Editing a minibinder against DprA

The target is DNA-processing protein DprA.

Target sequence: MPAPQRTAALTGSRDSTSYGAAVTAEMAHGLARRGICVISGLAYGIDAHAHRGALAGSAGTGPATIAVAAGGLDRVYPSGNADLAAAIKTTGLIVSEQPIGTAPTRARFLDRNRIIAALAGVTCVVEARWRSGALNTAHHAETISRHVAAVPGSVHSANSAGCHRLLKVDSPSLRFRLK

Starting binder sequence: MDFEFREESDNTIVLELDDRVALPLLLAPGEPIRLFVEGTTDDGEPVLFLVLIDSDGRVVAARELEER

Predicted complex (target, then binder):
């Protein structure tokens, strides 16, 4: 029997709800406690909650979390996450395809999502609107035959519409497997 | 600077960069990847590595980027 995945991506809305924030923090903490590295993109919202939860849960073997940047590592973005980025570097890693001096752009954020998917054995979308960039990360994961999981929410919530779309397509039986 | 592969369970490779930084890699990312990797040593010193990974998940080159 193969051993469990050693990495998991948590991604989602930049404008997370209190529900999404709580679920993300709890999942990331639990994953990190089990020695699973949490991969995310250092954005506001779900990404930030994933990194903080993983840092809080760290078990001391390998990086608790890896942040994938869209620009050069000298250009922390968003600037509101500068303290989080510094914290990640102490017990985790920050990585980028982009050399020093490269500015983040909208296209580079989308291109970076393939790296998040490539580093993760499973990609979990916690909150996503119907046309969210977090679904782009899930698409990349599917293209390379990695598992995709999603967190269900209210059927009336715009912030869960993208997750419900994934659950209809990608296998409801995979919900919360990373717990 | 030297690096070592250490194969963990189930096709996961942990890259240990000069015994100070571990990057958990999954095999077969599906495309070549170049990563700049930044972390911190136990002594609090920043470190920066350049890692080249092929489509099968194998590290084909890695080196520390010195100074700054």
């Amino acid at each position: 029997m193969p051993a469990p995945q050693r990495t998991a991506a948590l991604t989602g809305s930049r404008d997370s709800t209190s529900y999404g924030a709580a679920v993300t923090a709890e999942m990331a903490h639990g994953l990190a406690r089990r020695g699973i590295c949490v991969i995310s993109g250092l954005a506001y919202g779900i990404d930030a909650h994933a990194h903080r939860g993983a840092l809080a849960g760290s078990a001391g073997t390998g990086p608790a979390t890896i942040a994938v940047a869209a620009g050069g590592l000298d250009r922390v973005y968003p600037s509101g996450n500068a303290d989080l980025a510094a914290a990640i570097k102490t017990t985790g890693l920050i990585v980028s395809e982009q050399p020093i001096g490269t500015a983040p752009t909208r296209a580079r954020f989308l291109d970076r999502n393939r790296i998040i998917a490539a580093l993760a054995g499973v990609t979990c979308v916690v909150e996503a609107r119907w046309r969210s960039g977090a679904l782009n990360t899930a698409h990349h994961a599917e293209t390379i035959s990695r598992h995709v999981a999603a967190v269900p929410g209210s059927v009336h919530s715009a912030n869960s519409a993208g997750c419900h779309r994934l659950l209809k397509v990608d296998s409801p039986s995979l919900r919360f497997r990373l717990k | 600077m030297d690096f070592e592969f250490r194969e963990e369970s189930d096709n996961t490779i942990v890259l240990e960069l000069d015994d100070r930084v571990a990057l958990p890699l999954l095999l077969a990312p599906g495309e070549p990847i170049r990563l700049f990797v930044e972390g911190t040593t136990d002594d609090g010193e920043p470190v920066l590595f350049l890692v080249l990974i092929d489509s099968d998940g194998r590290v084909v080159a890695a080196r520390e980027l010195e100074e700054r």

All structures and outcomes here are computed predictions, not measurements.

Problem. How does the starting binder respond to V14T and E16F in strand 2, with A22L in strand 3?

Solution. The variant is predicted to improve binding and becomes the incumbent. Positions 14 and 16 have no steady target contact before or after, and L22 only grazes target L93, much as alanine did. The pose shifts: binder M1 gains packing on target T91 and G92, and binder F3 on target L93, while binder L23 and P24 lose contacts. The repositioning may explain the gain, but no single edit can be credited.

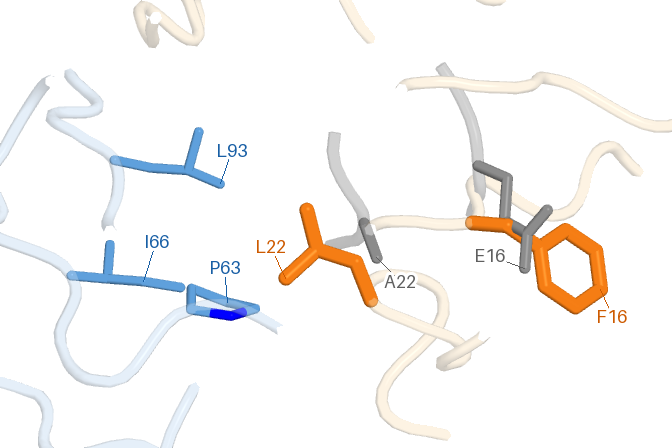
A22L and E16F near target P63, I66 and L93, with old side chains gray, new ones orange and target residues blue. Dashes in these pictures mark polar contacts in a single prediction; the description keeps to bonds found in a majority of the models.

Problem. What follows from L25M in strand 3, R34S and L35K in strand 4, and G39A in the next loop?

Solution. The calculation strongly disfavors this variant, and the incumbent stays. No reliable pose emerges. Previously, binder L25 packed against target L119, R34 hydrogen-bonded to the backbone of target E97, and L35 packed against that same residue. Putting charged lysine at a packing position may be costly, though the four edits cannot be separated.

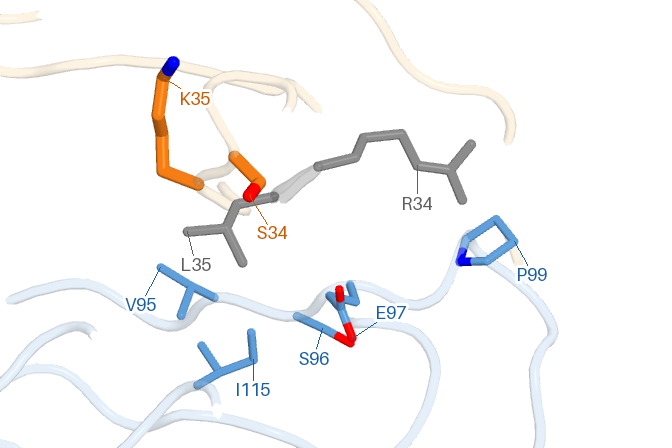
L35K and R34S near target V95, S96, E97, P99 and I115.

Problem. What happens with P24T and L26S in strand 3, plus I33V and F36Y in strand 4?

Solution. These edits are expected to enhance affinity, and all are carried forward. In a shifted pose, T24 hydrogen-bonds to the backbone of target Q5, where proline only brushed target P4. S26 trades leucine's packing on target P4 for backbone pairing with target A118 and a hydrogen bond to target R146. V33 still packs on target I115. Y36 keeps phenylalanine's backbone pairing with target S96 and packing on E97, Q98 and P99, and also reaches target L73. The new hydrogen bonds and broader ring contact plausibly outweigh the lost packing of binder M1 and F3.

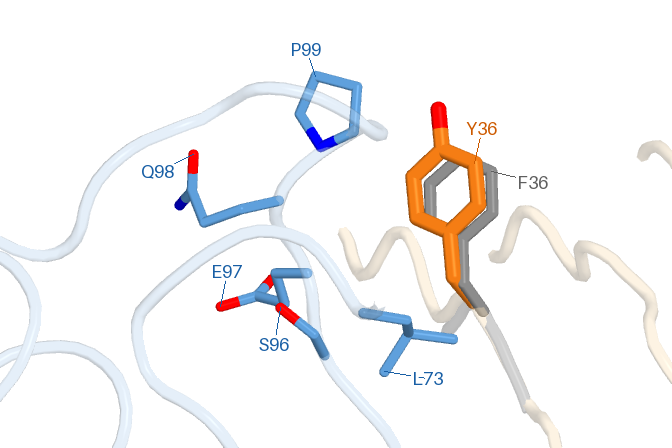
F36Y with target L73, S96, E97, Q98 and P99.

Problem. Does shortening a strand 4 acid, E38D, matter?

Solution. Predicted binding is essentially unchanged, so E38 stays. Aspartate keeps the packing and salt bridge with target K89 and the backbone pairing with target I94. Lysine's flexibility probably accommodates either length of acid.

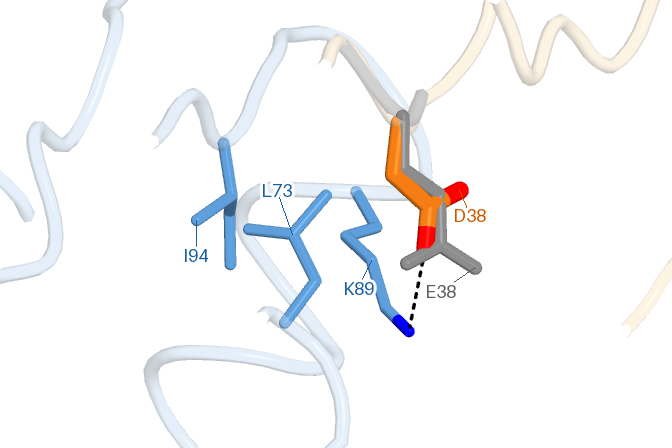
E38D with target L73, K89 and I94.

Problem. What does R34N in strand 4 do by itself?

Solution. The calculation has no real preference, and R34 stays. Asparagine loses arginine's hydrogen bond to the backbone of target E97, while binder V33 gains packing on target E97 and binder L35 on target V95. The bond appears dispensable, or the neighbors compensate.

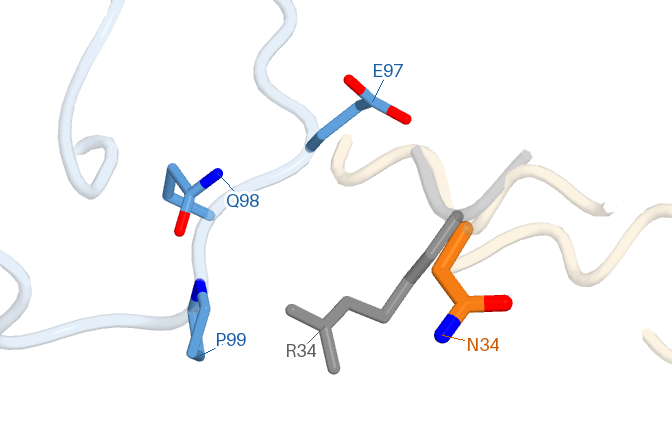
R34N beside target E97, Q98 and P99.

Problem. How does the incumbent fare with R6L in strand 1, R34F and Y36L in strand 4, and T40D in the following loop?

Solution. The variant is predicted to impair binding severely and is dropped. It has no dependable pose. The edits remove the arginines that bonded to the backbones of target P2 and E97, along with the tyrosine ring. They also replace T40, which paired its backbone with target K89 and G92, made a further hydrogen bond to the K89 backbone and packed on target T90. Since R34N was tolerated, losing that arginine is unlikely to be the whole explanation.

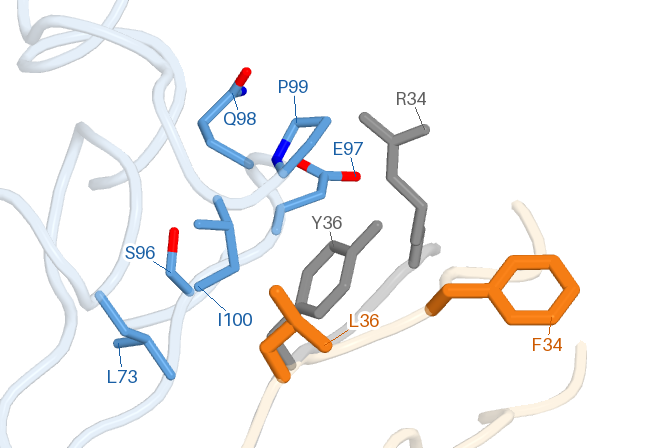
Y36L and R34F near target L73, S96, E97, Q98, P99 and I100.

Problem. What is the effect of V21P in strand 3?

Solution. Proline is favored by the calculation and joins the incumbent. Valine packed on target P2 and Q5, whereas proline only skims target A3. Binder L35 gains packing on target V95, and binder T24 loses its hydrogen bond. These contacts do not explain the gain; proline may instead restrict the backbone to a useful shape.

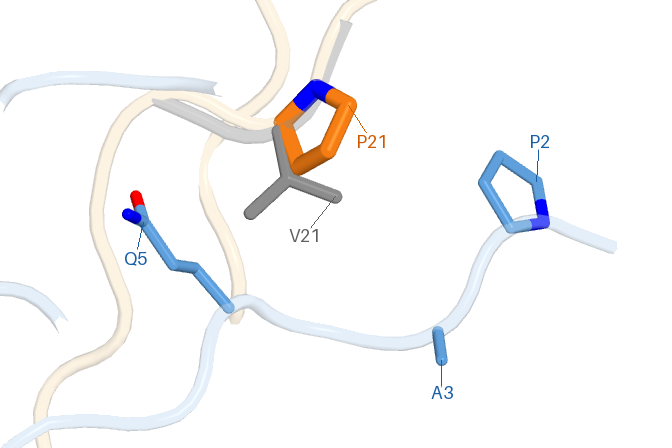
V21P near target P2, A3 and Q5.

Problem. What comes of L25V in strand 3 with the loop edits P32D and T40Q?

Solution. The combination is expected to reduce affinity and is not kept. V25 still packs on target A118 and L119, and position 32 remains marginal to the interface. Q40 packs on target K89 and T90 and keeps the backbone pairing with K89, but loses the pairing with target G92 and the additional bond to K89. Binder D42 also loses its bond to the backbone of target G62. A looser loop is one possible cause.

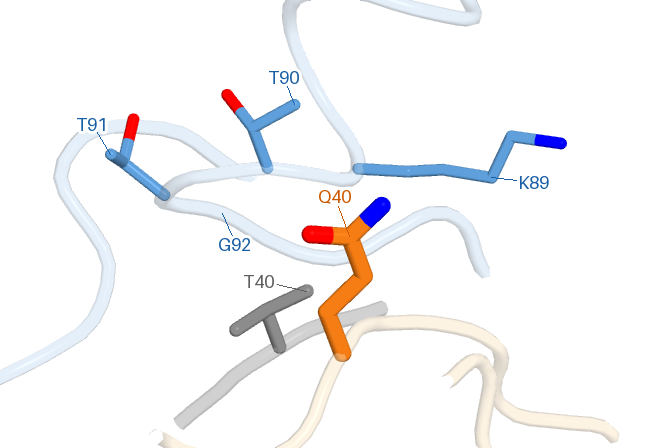
T40Q with target K89, T90, T91 and G92.

Problem. What about L22M and S26D in strand 3, V33L in strand 4, and T40L in the loop?

Solution. A large loss of affinity is predicted, so the incumbent stands. M22 stays peripheral, and L33 packs on target I115. D26 has a backbone hydrogen bond to target R146 but loses serine's pairing with target A118. L40 packs on target K89 and T90 with none of threonine's hydrogen bonds. New packing elsewhere apparently cannot make up for weakening these two polar anchors.

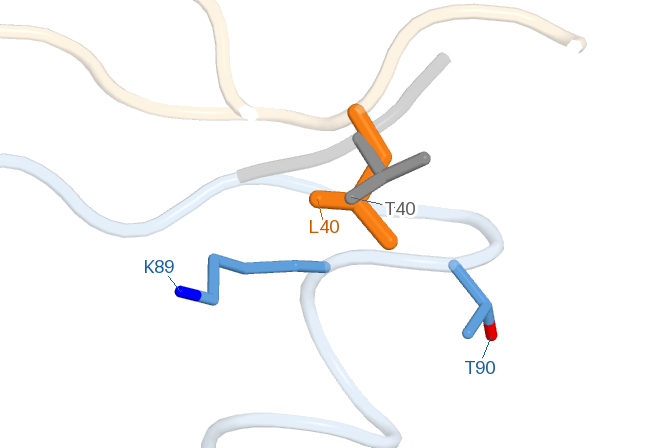
T40L with target K89 and T90.

Problem. Does the loop edit T41D make a difference?

Solution. It is neutral in the calculation and is not adopted. Neither side chain has a steady target contact, which probably explains the tolerance for charge, although binder T40 gains a hydrogen bond to the backbone of target T90.

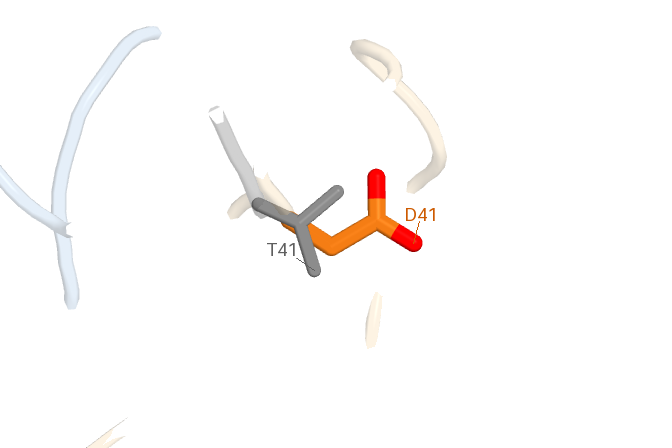
T41D, with no target residue close enough to draw.

Problem. What results from F3L in strand 1 with V47I and G57A in loops?

Solution. Expected affinity stays about the same, and the incumbent remains. Positions 3 and 57 make no steady contact, and either residue at 47 just brushes target L93. The bonds from binder T40 to target G92 and binder D42 to target G62 disappear, so those losses alone may not explain the outcome of the T40Q variant.

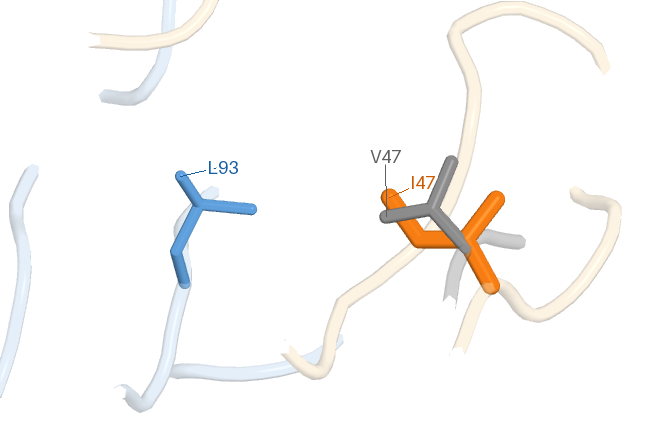
V47I near target L93.

Problem. How does V37Y in strand 4 affect the design?

Solution. This single edit is strongly disfavored by the calculation, and valine stays. Tyrosine packs on target L93 and V95, as valine did, but its neighbors suffer. Binder Y36 loses target L73, and binder T40 loses its backbone pairing with target K89 and its packing on T90. The ring is probably too bulky to let the strand lie closely against the target.

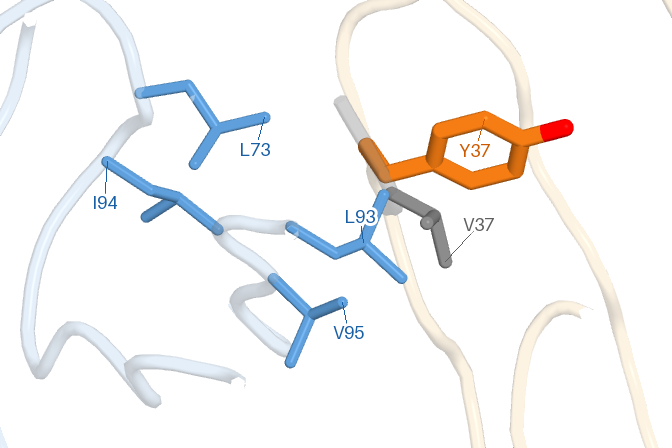
V37Y with target L73, L93, I94 and V95.

Problem. What do L15I in strand 2 and the loop edit P32S bring?

Solution. The pair is predicted to improve binding and is carried forward. Position 15 has no steady target contact in either form, and serine, like proline, only grazes target E97 and R114. The contacts offer no explanation; an effect on the binder's own shape is possible.

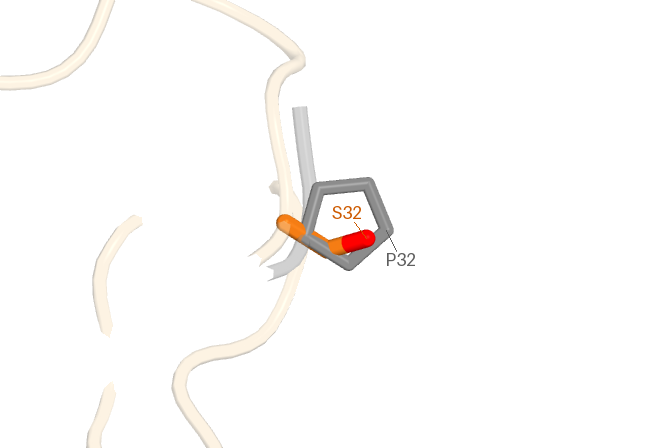
P32S, with no target residue close enough to draw.

Problem. What happens when R34K and E38D in strand 4 accompany T40V in the loop?

Solution. Affinity is expected to fall sharply, and the variant is discarded. No trustworthy pose is found. Lysine and aspartate preserve the original charges, and single edits at both positions were tolerated earlier. Suspicion therefore falls on valine, which has threonine's shape but lacks the hydroxyl that may secure the loop against the backbone of target K89.

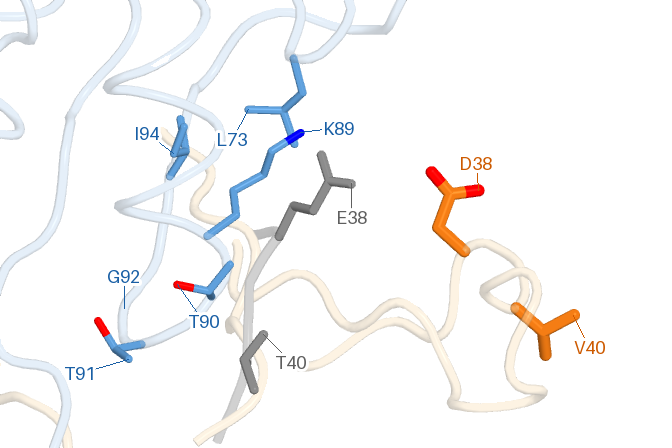
E38D and T40V near target K89, T90, G92 and I94.

Problem. What if E38D and T40V are made while R34 is retained?

Solution. The calculation again strongly disfavors the variant, leaving the incumbent in place. The pose is again unreliable, so R34K is not needed for the loss. T40V is the likelier cause, but it is never tested alone, and the two edits may together disturb the hold on target K89.

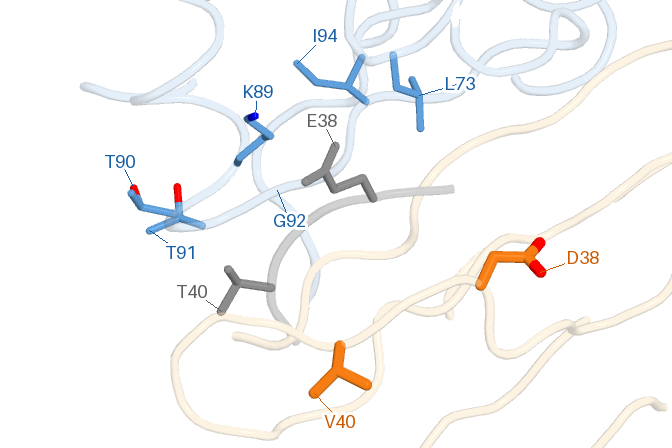
E38D and T40V beside target K89, T90, T91 and G92.

Problem. How do F16Y in strand 2, L22I and L23P in strand 3, and R34Y in strand 4 perform?

Solution. They are predicted to impair binding greatly and are rejected. The pose shifts, and each position gives something up. In the incumbent, F16 packs on target M1 and P2, L22 on target L93 and L23 on target L119, while R34 bonds to target E97. None of this survives, and binder R6 and E8 lose contacts with the target's N-terminal segment. Proline lacks a backbone NH and may distort the strand at 23, though its share is unknown.

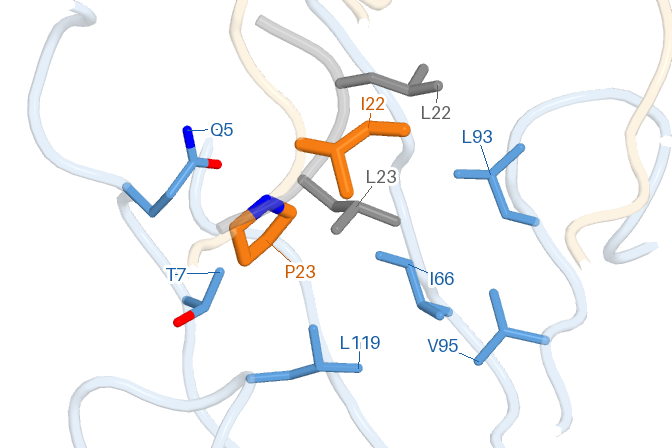
L23P and L22I near target T7, L93, V95 and L119.

Problem. What is the result of combining S26T in strand 3 and R68N at the C-terminus with E38D and T40V?

Solution. This variant is heavily disfavored by the calculation and is set aside. No credible pose forms. S26 had engaged target A118 and R146, while R68 only brushed target D74 and I100. Because E38D with T40V already gave a large predicted loss, little can be inferred about the added edits.

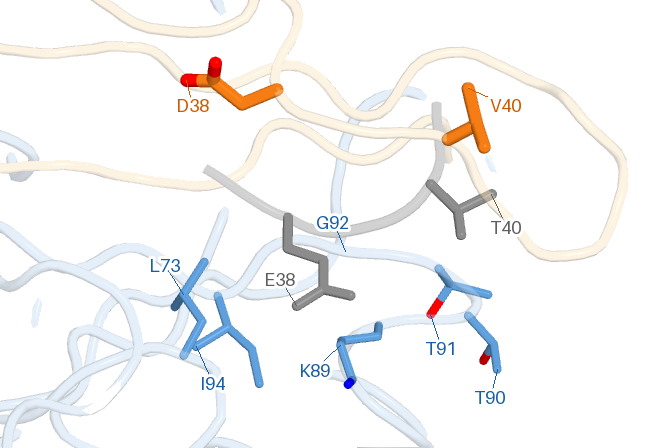
E38D and T40V near target L73, K89, T90 and I94.

The best design overall carries V14T, L15I, E16F, V21P, A22L, P24T, L26S, P32S, I33V and F36Y. It is predicted to bind far better than the start, with a confidently modelled interface.

Final binder sequence: MDFEFREESDNTITIFLDDRPLLTLSLAPGESVRLYVEGTTDDGEPVLFLVLIDSDGRVVAARELEER

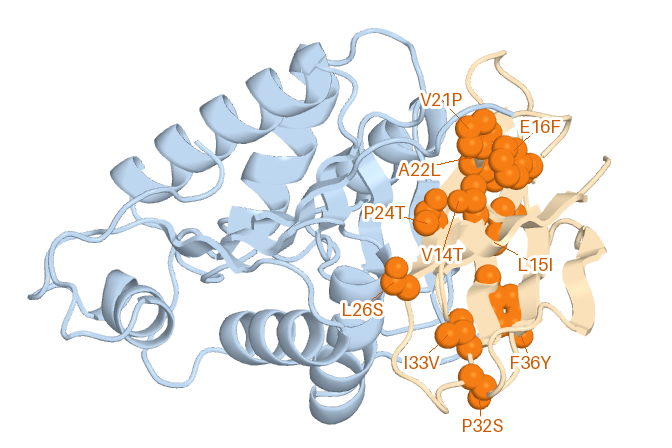
The whole final complex, with the target pale blue, the binder pale orange and side chains that differ from the start as orange spheres.

The predictions favor a binder whose strand 4 pairs with the target's strand, joining binder 36 to target S96 and binder 38 to target I94. Along it, they favor an aromatic ring at 36 against target L73 and E97 to P99, compact valine at 37 against target L93 and V95, and either acid at 38 beside target K89. Threonine at 40 appears to anchor the next loop; every variant replacing it is disfavored, though all carry other edits.

The favored design also places nonpolar side chains at 22 against target L93, at 23 and 25 against target L119, at 33 against target I115 and at 35 against target V95. Binder S26 bonds to target A118 and R146, and binder E31 forms a salt bridge with target R114. Binder R6, F16 and P21 hold the target's N-terminal segment, with proline at 21 the only gain traced to a single edit.

The calculations argue most directly against a bulky ring at 37. Less certainly, they discourage replacing T40, giving up the backbone pairing at 26, and placing lysine at 35 or proline at 23.